Building a minibinder against SepF, one mutation at a time

The target is the cell division protein SepF from Clostridia, in a stretch that may be only one domain of it.

Target sequence: MGQAGNSWNSKKKGSNVISLHAVKNMKIIVMRPTSFEKVMNYAADLKNRHPVVLNFEGTDGETARRIIDFMSGVTYALGGTVEKISSSIFAFLPNNVEIIGDIEDYIHIKNKV

Starting binder, 67 residues: MNERLKELLEKVGGNQEFFRELYYREYRFARSEGKSEEEALEEADEAFLPLIKFVIKQQEEEEEENN

Predicted complex (target, then binder):
Amino acid sequence: MGQAGNSWNSKKKGSNVISLHAVKNMKIIVMRPTSFEKVMNYAADLKNRHPVVLNFEGTDGETARRIIDFMSGVTYALGGTVEKISSSIFAFLPNNVEIIGDIEDYIHIKNKV
Amino acid sequence: MNERLKELLEKVGGNQEFFRELYYREYRFARSEGKSEEEALEEADEAFLPLIKFVIKQQEEEEEENN
Repeated sequence: MGQAGNSWNSKKKGSNVISLHAVKNMKIIVMRPTSFEKVMNYAADLKNRHPVVLNFEGTDGETARRIIDFMSGVTYALGGTVEKISSSIFAFLPNNVEIIGDIEDYIHIKNKV
Repeated sequence: MNERLKELLEKVGGNQEFFRELYYREYRFARSEGKSEEEALEEADEAFLPLIKFVIKQQEEEEEENN
């Protein structure tokens, strides 16, 4: 795959970004959860190998914590990774997907749950 | 933790401690809200059951693919 991946991106790639953009026909599920009720739907999406991005802006902090803990357990069981994108946004990734950059690996944190 | 959940958790294998800690976080959260020990256990049991069933089903599916 070298440094010139023209087959999936006419730009030079380069930088630390070859992960999500390189995946063909990937569906990325983006939601703003307001309750725990739909968490099994998110788990099913991740099991189907779709990254799930949850934006907790406006979500009660305790509800967000419960959803994050549940999804972290699901992601762990599926061999994936969890990335904290910002204070309110978390990405739950299948095992073949990674985000490369300056952010702290959130998997480290889920072992202390 | 009720007996059904204990049996299910045993099937998870080497990662049991991770999921056990998630269970106790739910329990402690309920107790911090002022709920009795019995109520907190019931809530933790209810929150935990779908997660552990999901995990076990996933493990069984992976084993079927490998065998």

Every structure described here, and every verdict on binding, was computed by a model; nothing was measured.

The first mutant combined N15→W and F19→L, both on the binder's second helix. In the starting design, N15 hydrogen-bonded to the target's Y76 and rested against it, while F19 lay on the target's G73 and Y76. With both mutations in place, the modelled interaction got weaker, and the starting design remained the parent. The mutant's pose was too uncertain to say what W15 or L19 touched. One plausible reason is that the pair gave up a polar partner for Y76 and an aromatic ring together, but the result can't be split between them.

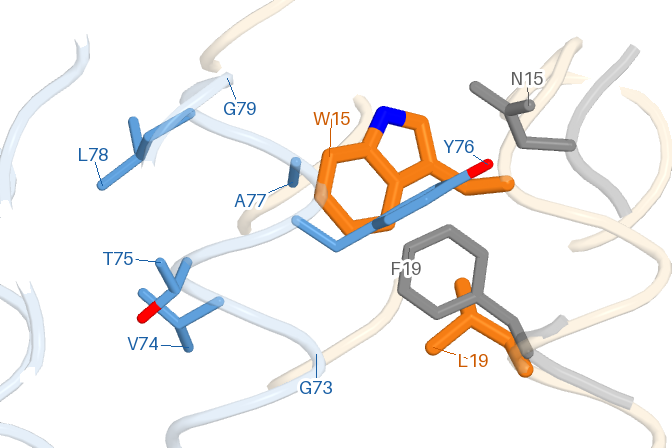
N15→W/F19→L laid onto the parent's pose, near the target's G73, Y76 and A77, with the old side chains in gray, the new ones in orange and the target's residues in blue. Throughout, dashed lines are the polar contacts of just the one model drawn; a bond that most other predictions lack is treated as absent in the text.

Next came F19→Y alone. The parent's F19 made only nonpolar contact, with the target's G73 and Y76. Predicted affinity rose sharply, and this mutant became the new parent. Y19 kept both of those contacts, and its side chain added hydrogen bonds to the target's backbone at G73 and A77. The likely reason is that tyrosine keeps the aromatic ring and brings a hydroxyl that can satisfy exposed backbone. Other contacts shifted too: the binder's P50 now met the target's F70, while E26 lost its salt bridge with the target's R66.

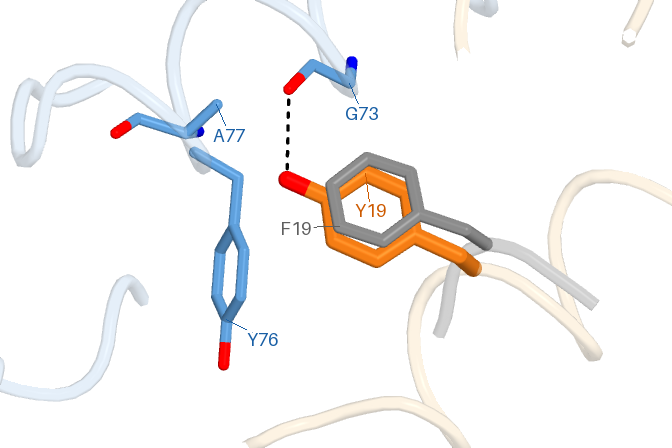
F19→Y beside the target's G73, Y76 and A77.

R25→N was made on the same helix. R25 sat between two opposite influences on the target, forming a salt bridge with D69 while lying close to the like-charged R65. The mutation weakened the modelled interaction, so the parent stayed. N25 had no lasting contact with the target. Asparagine carries no charge, so it removed the repulsion from R65 but also the attraction to D69, and losing the attraction probably cost more.

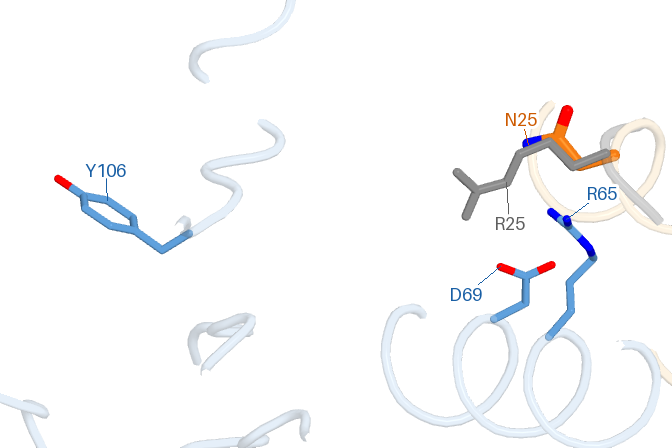
R25→N near the target's R65, D69 and Y106.

The fourth mutant carried F18→I. In the parent, F18 rested against the target's Y76, one aromatic ring meeting another. Predicted affinity fell steeply, and the parent was kept. The model could not place this mutant with confidence, so the new contacts of I18 are unknown. Isoleucine is still greasy but has no ring, which suggests that aromatic character matters next to Y76.

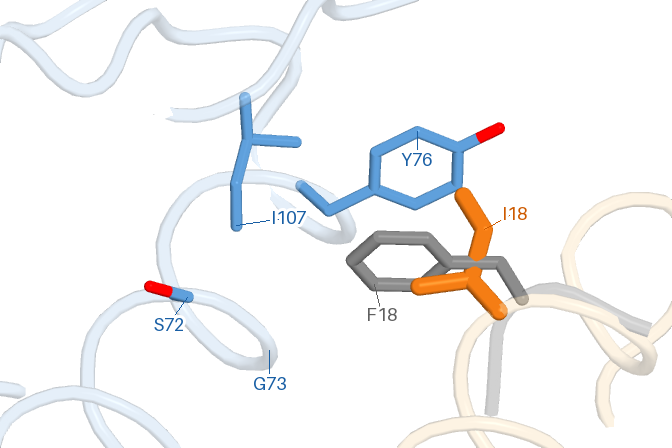
F18→I laid onto the parent's pose, near the target's G73, Y76 and I107.

A47→T moved the work to the binder's third helix. A47 was small and made only marginal contact with the target's R66. The modelled interaction became stronger, and T47 was carried forward in a new parent. The new side chain reached the target's F36 and F70 and hydrogen-bonded to R66. Threonine is a little larger than alanine and has both a methyl and a hydroxyl group, which probably let it serve greasy and polar neighbors at once.

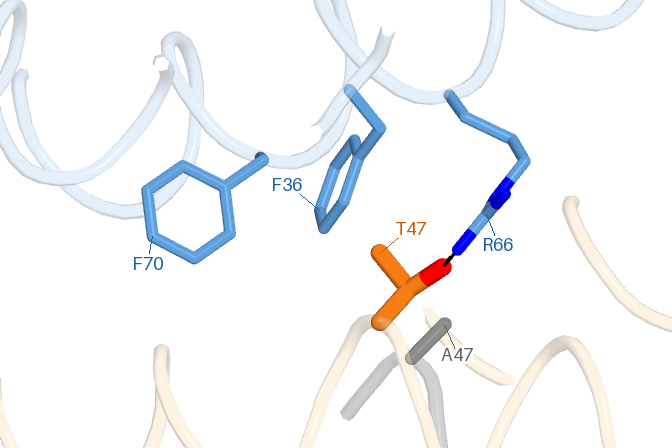
A47→T among the target's F36, R66 and F70.

Attention returned to the second helix with E26→F. The parent's E26 lay against the target's R66, but its negative charge was also close to that of the target's D69. Predicted affinity dropped by a large margin, and the parent did not change. F26 leaned on D69 and no longer touched R66. A greasy ring is probably a poor companion for an acid, and it offers nothing polar in return.

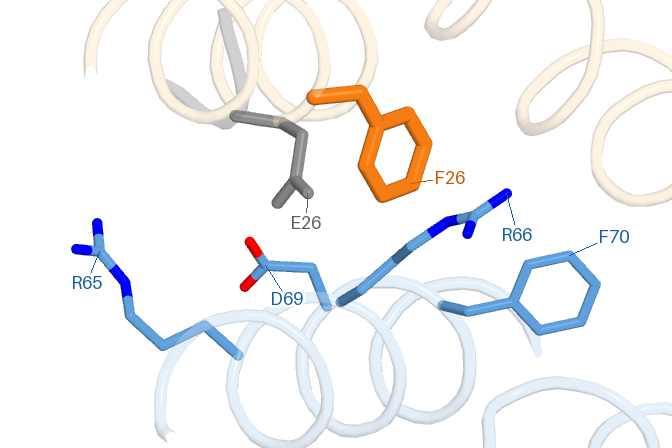
E26→F near the target's R65, R66 and D69.

The same position was then changed by E26→Q, again starting from a glutamate that touched R66 and crowded D69. This time the modelled interaction strengthened, and Q26 joined the parent. Q26 still lay against R66 and now hydrogen-bonded to D69. Glutamine is nearly the same size as glutamate but uncharged, so it likely turned a repulsive neighbor into a partner. Since phenylalanine had also removed the charge, staying polar seems to matter as well.

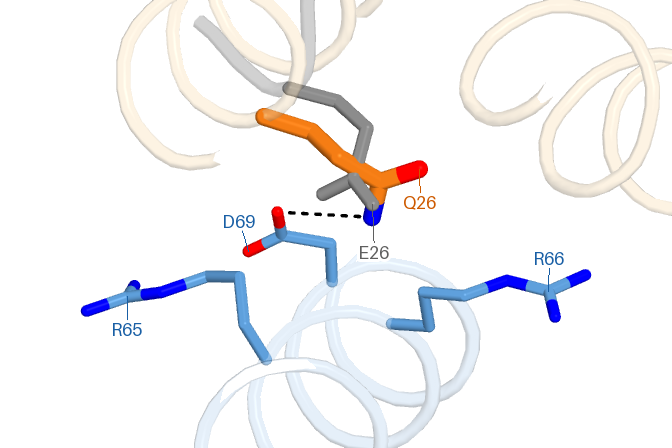
E26→Q with the target's R65, R66 and D69.

Another double mutant paired F48→Y with F54→L, both on the third helix. F48 only grazed the target's D69, whereas F54 was buried against the target's V74 and L78. The predicted affinity decreased greatly, leaving the parent in place. No trustworthy pose emerged, so the new contacts can't be described. The shrinkage of F54, which had the larger contact, is a reasonable suspect, though F48→Y was never tested alone.

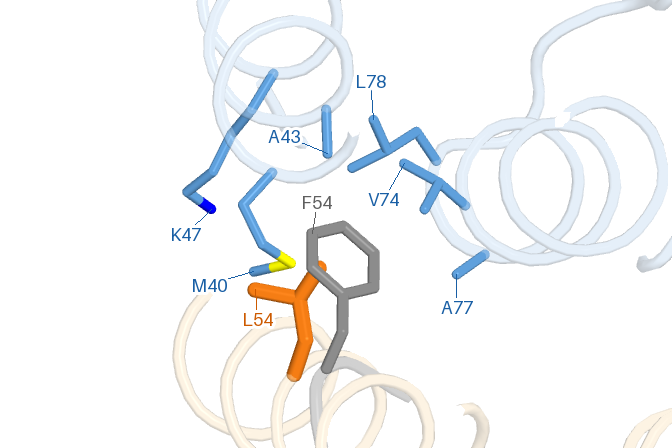
F54→L from the double mutant, near the target's A43, V74 and L78.

Y19→H/F29→H placed two histidines on the second helix. Y19 held its hydrogen bonds to the target's backbone at G73 and A77 and its contact with Y76, and F29 covered the target's G61, E62 and R65. Together the mutations made the modelled interaction weaker, and the parent stood. H19 kept only the hydrogen bond at G73, while H29 touched R65 alone, with a hydrogen bond. Histidine's smaller, more polar ring probably gave less nonpolar contact, but the two changes can't be judged separately here.

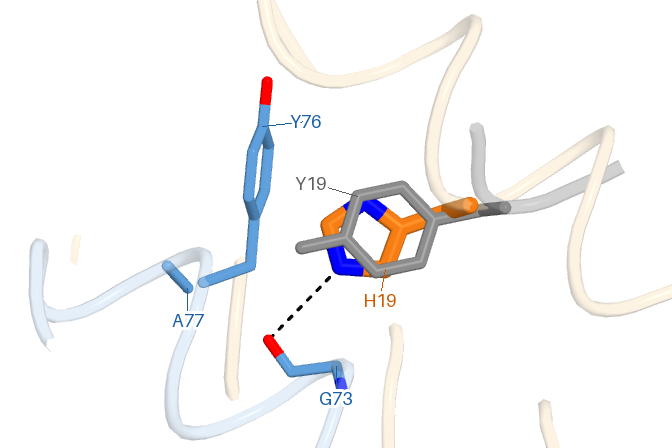
Y19→H from the double mutant, near the target's G73, Y76 and A77.

F29→Y tested one of those positions by itself. The parent's F29 still spread over the target's G61, E62 and R65. Predicted affinity barely moved, and the parent was retained. Y29 met only R65, while the binder's F54 picked up a contact with the target's A43. Tyrosine preserves the ring, which may be why the change was tolerated.

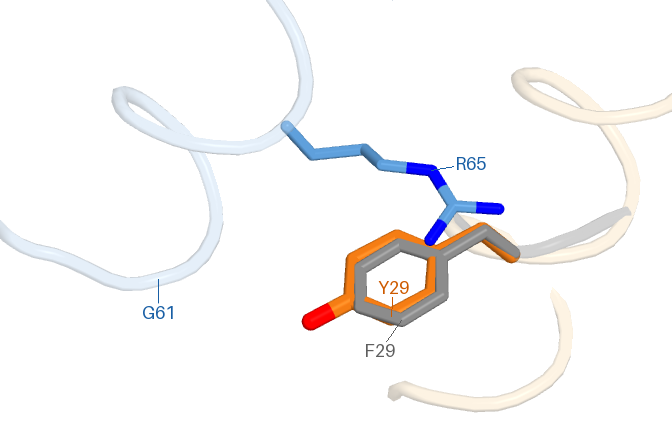
F29→Y near the target's G61 and R65, with the old binder laid onto the new pose.

Y19→F reversed the earlier change at position 19, now in a parent that also carried T47 and Q26. Y19 had its two backbone hydrogen bonds to lose. The modelled interaction stayed about as strong as before, and Y19 remained in the parent. F19 kept its place on the target's G73 and Y76 without the hydrogen bonds, while the binder's R25 touched Y106 and F54 touched A43. The hydroxyl's large benefit in the original background therefore did not show here. Perhaps these other contacts made up for its loss.

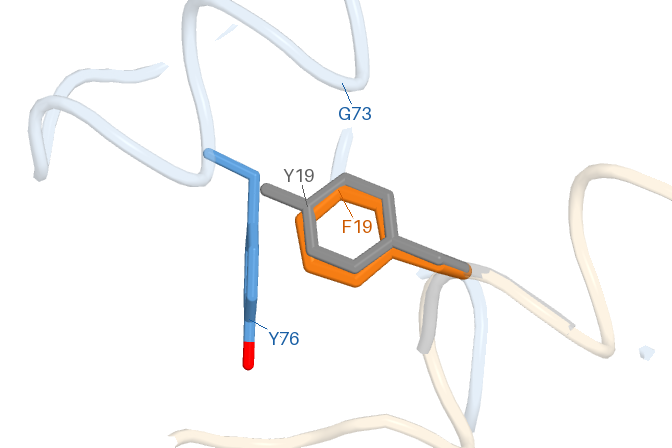
Y19→F against the target's G73 and Y76, with the old binder laid onto the new pose.

E46→W put a very large side chain on the third helix, where E46 had only brushed the target's R66. Predicted affinity decreased, and the mutation was not kept. W46 did settle against R66, but Q26 lost both its contact with R66 and its hydrogen bond to D69. The bulky newcomer may have gained its contact at Q26's expense.

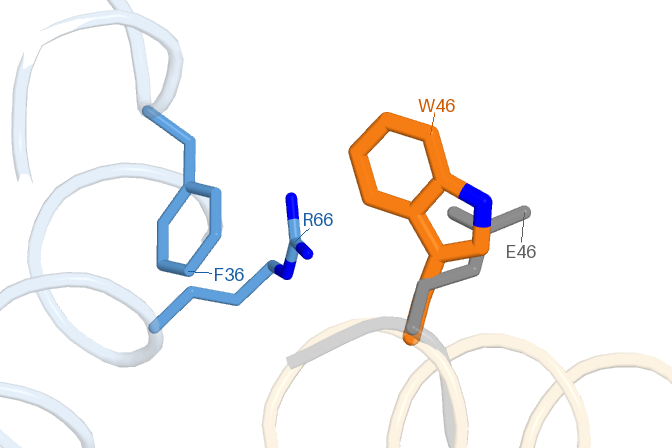
E46→W near the target's F36 and R66.

E43→K reversed a charge on the same helix. E43 was close to the target's E62, an acid facing an acid. The predicted strength was essentially unchanged, and the parent carried on. K43 moved away from that repulsion but ended up against the target's R66, another positive charge. Trading one like-charged neighbor for another would explain the lack of gain.

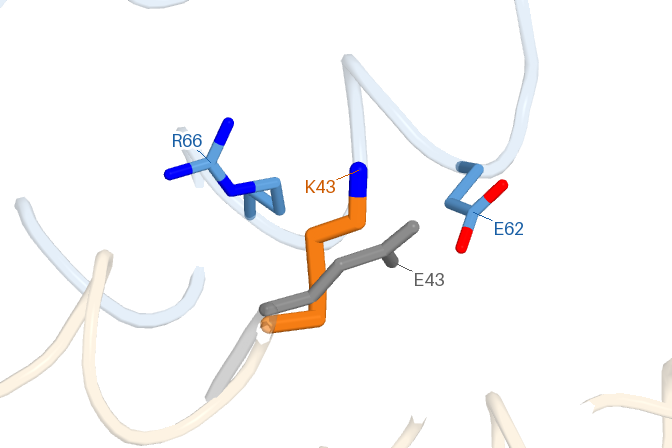
E43→K between the target's E62 and R66.

F18→Y/A30→L made two changes on the second helix. F18 touched the target's Y76 and I107, and A30 had no lasting contact with the target. The modelled interaction grew stronger, and both mutations entered the parent. Y18 kept Y76 but not I107, L30 reached the target's E62, and the binder's F54 gained A43. Leucine's extra size probably helped fill space that alanine had left empty, though the gain can't be assigned to either mutation.

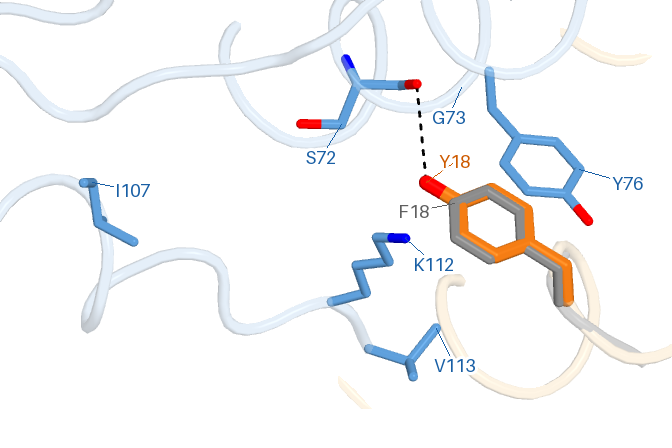
F18→Y from the double mutant, near the target's G73, Y76 and I107.

F29→D/F54→R replaced two aromatic residues with charged ones. F29 lay on the target's G61 and R65, and F54 on A43, V74 and L78. The predicted affinity collapsed, and the parent was unaffected. With no reliable pose, there are no new contacts to report. Charged side chains are costly to bury against greasy neighbors, which fits F54's surroundings best, but the pair was tested only as a pair.

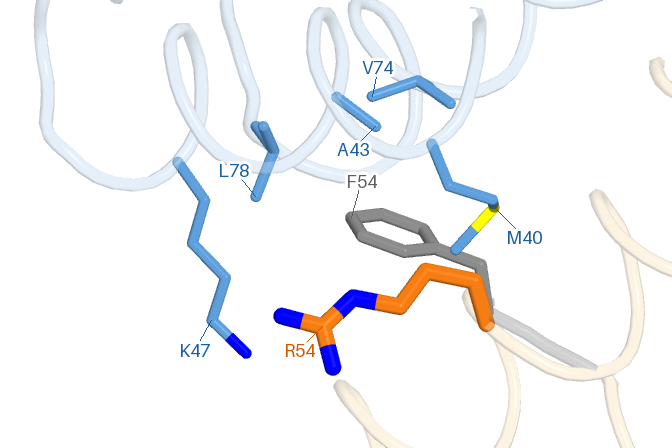
F54→R from the double mutant, laid onto the parent's pose near the target's A43, V74 and L78.

E21→R reversed the charge at a second-helix position that had no lasting contact with the target. Predicted affinity remained about level, so E21 stayed. R21 found no steady partner either. The binder's R25 regained a salt bridge with D69, yet the contacts don't show why this brought no improvement.

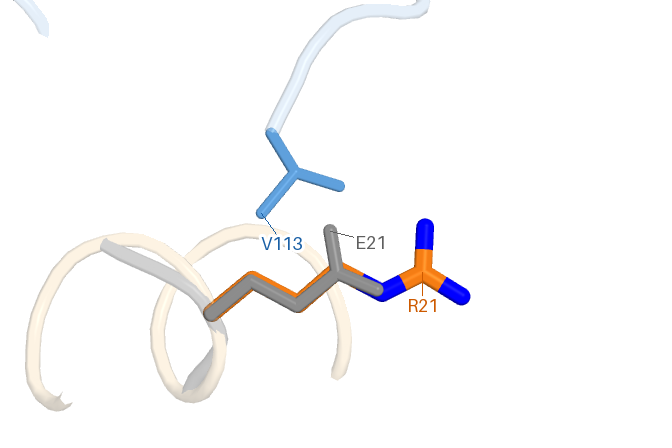
E21→R near the target's V113.

The last mutant carried L30→I. L30 rested against the target's E62. The modelled interaction was nearly unchanged, and L30 was kept. I30 made the same contact, as might be expected from two greasy side chains of equal size.

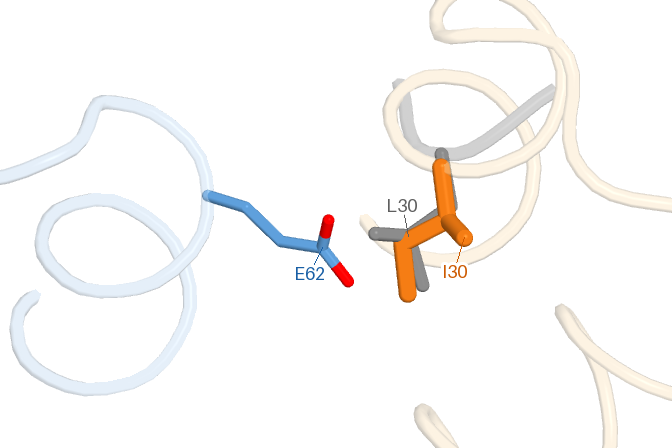
L30→I beside the target's E62.

The best design overall was therefore the parent created by F18→Y/A30→L, which also carried F19→Y, A47→T and E26→Q. Its predicted affinity was far higher than that of the starting design.

Final binder: MNERLKELLEKVGGNQEYYRELYYRQYRFLRSEGKSEEEALEEADETFLPLIKFVIKQQEEEEEENN

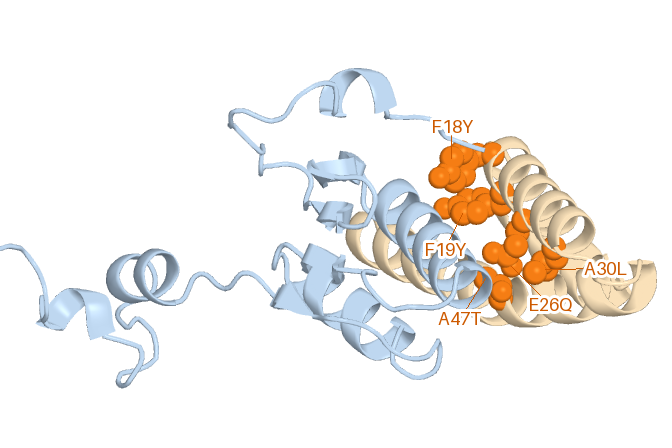
The whole final complex, with the target in pale blue, the binder in pale orange and the side chains that differ from the start as orange spheres.

On the second helix, the predictions favor aromatic side chains at 18 and 19, facing the target's Y76 and G73. Isoleucine at 18 was costly. At 19, tyrosine helped greatly at first, but phenylalanine later did as well. Leucine and histidine there appeared only in weaker double mutants. N15 also partners Y76, though its sole replacement was tested alongside another change. Position 25 favors arginine near D69, and position 26 favors a neutral polar side chain that can serve both R66 and D69. Position 29 accepts phenylalanine or tyrosine, and position 30 accepts leucine or isoleucine against E62.

On the third helix, threonine at 47 suits the mixed surroundings of F36, F70 and R66. F54 fills a greasy site formed by A43, V74 and L78, and both double mutants that replaced it were much weaker. L51, V55, Q58 and E61 also contact the target in the final model, with E61 pairing with K47, but none of them was varied.

What the predictions advise against is a greasy ring beside D69 at 26, a bulky tryptophan at 46 and, with less certainty, charge in place of the aromatic residues at 29 and 54. Charge swaps at 21 and 43 made little difference.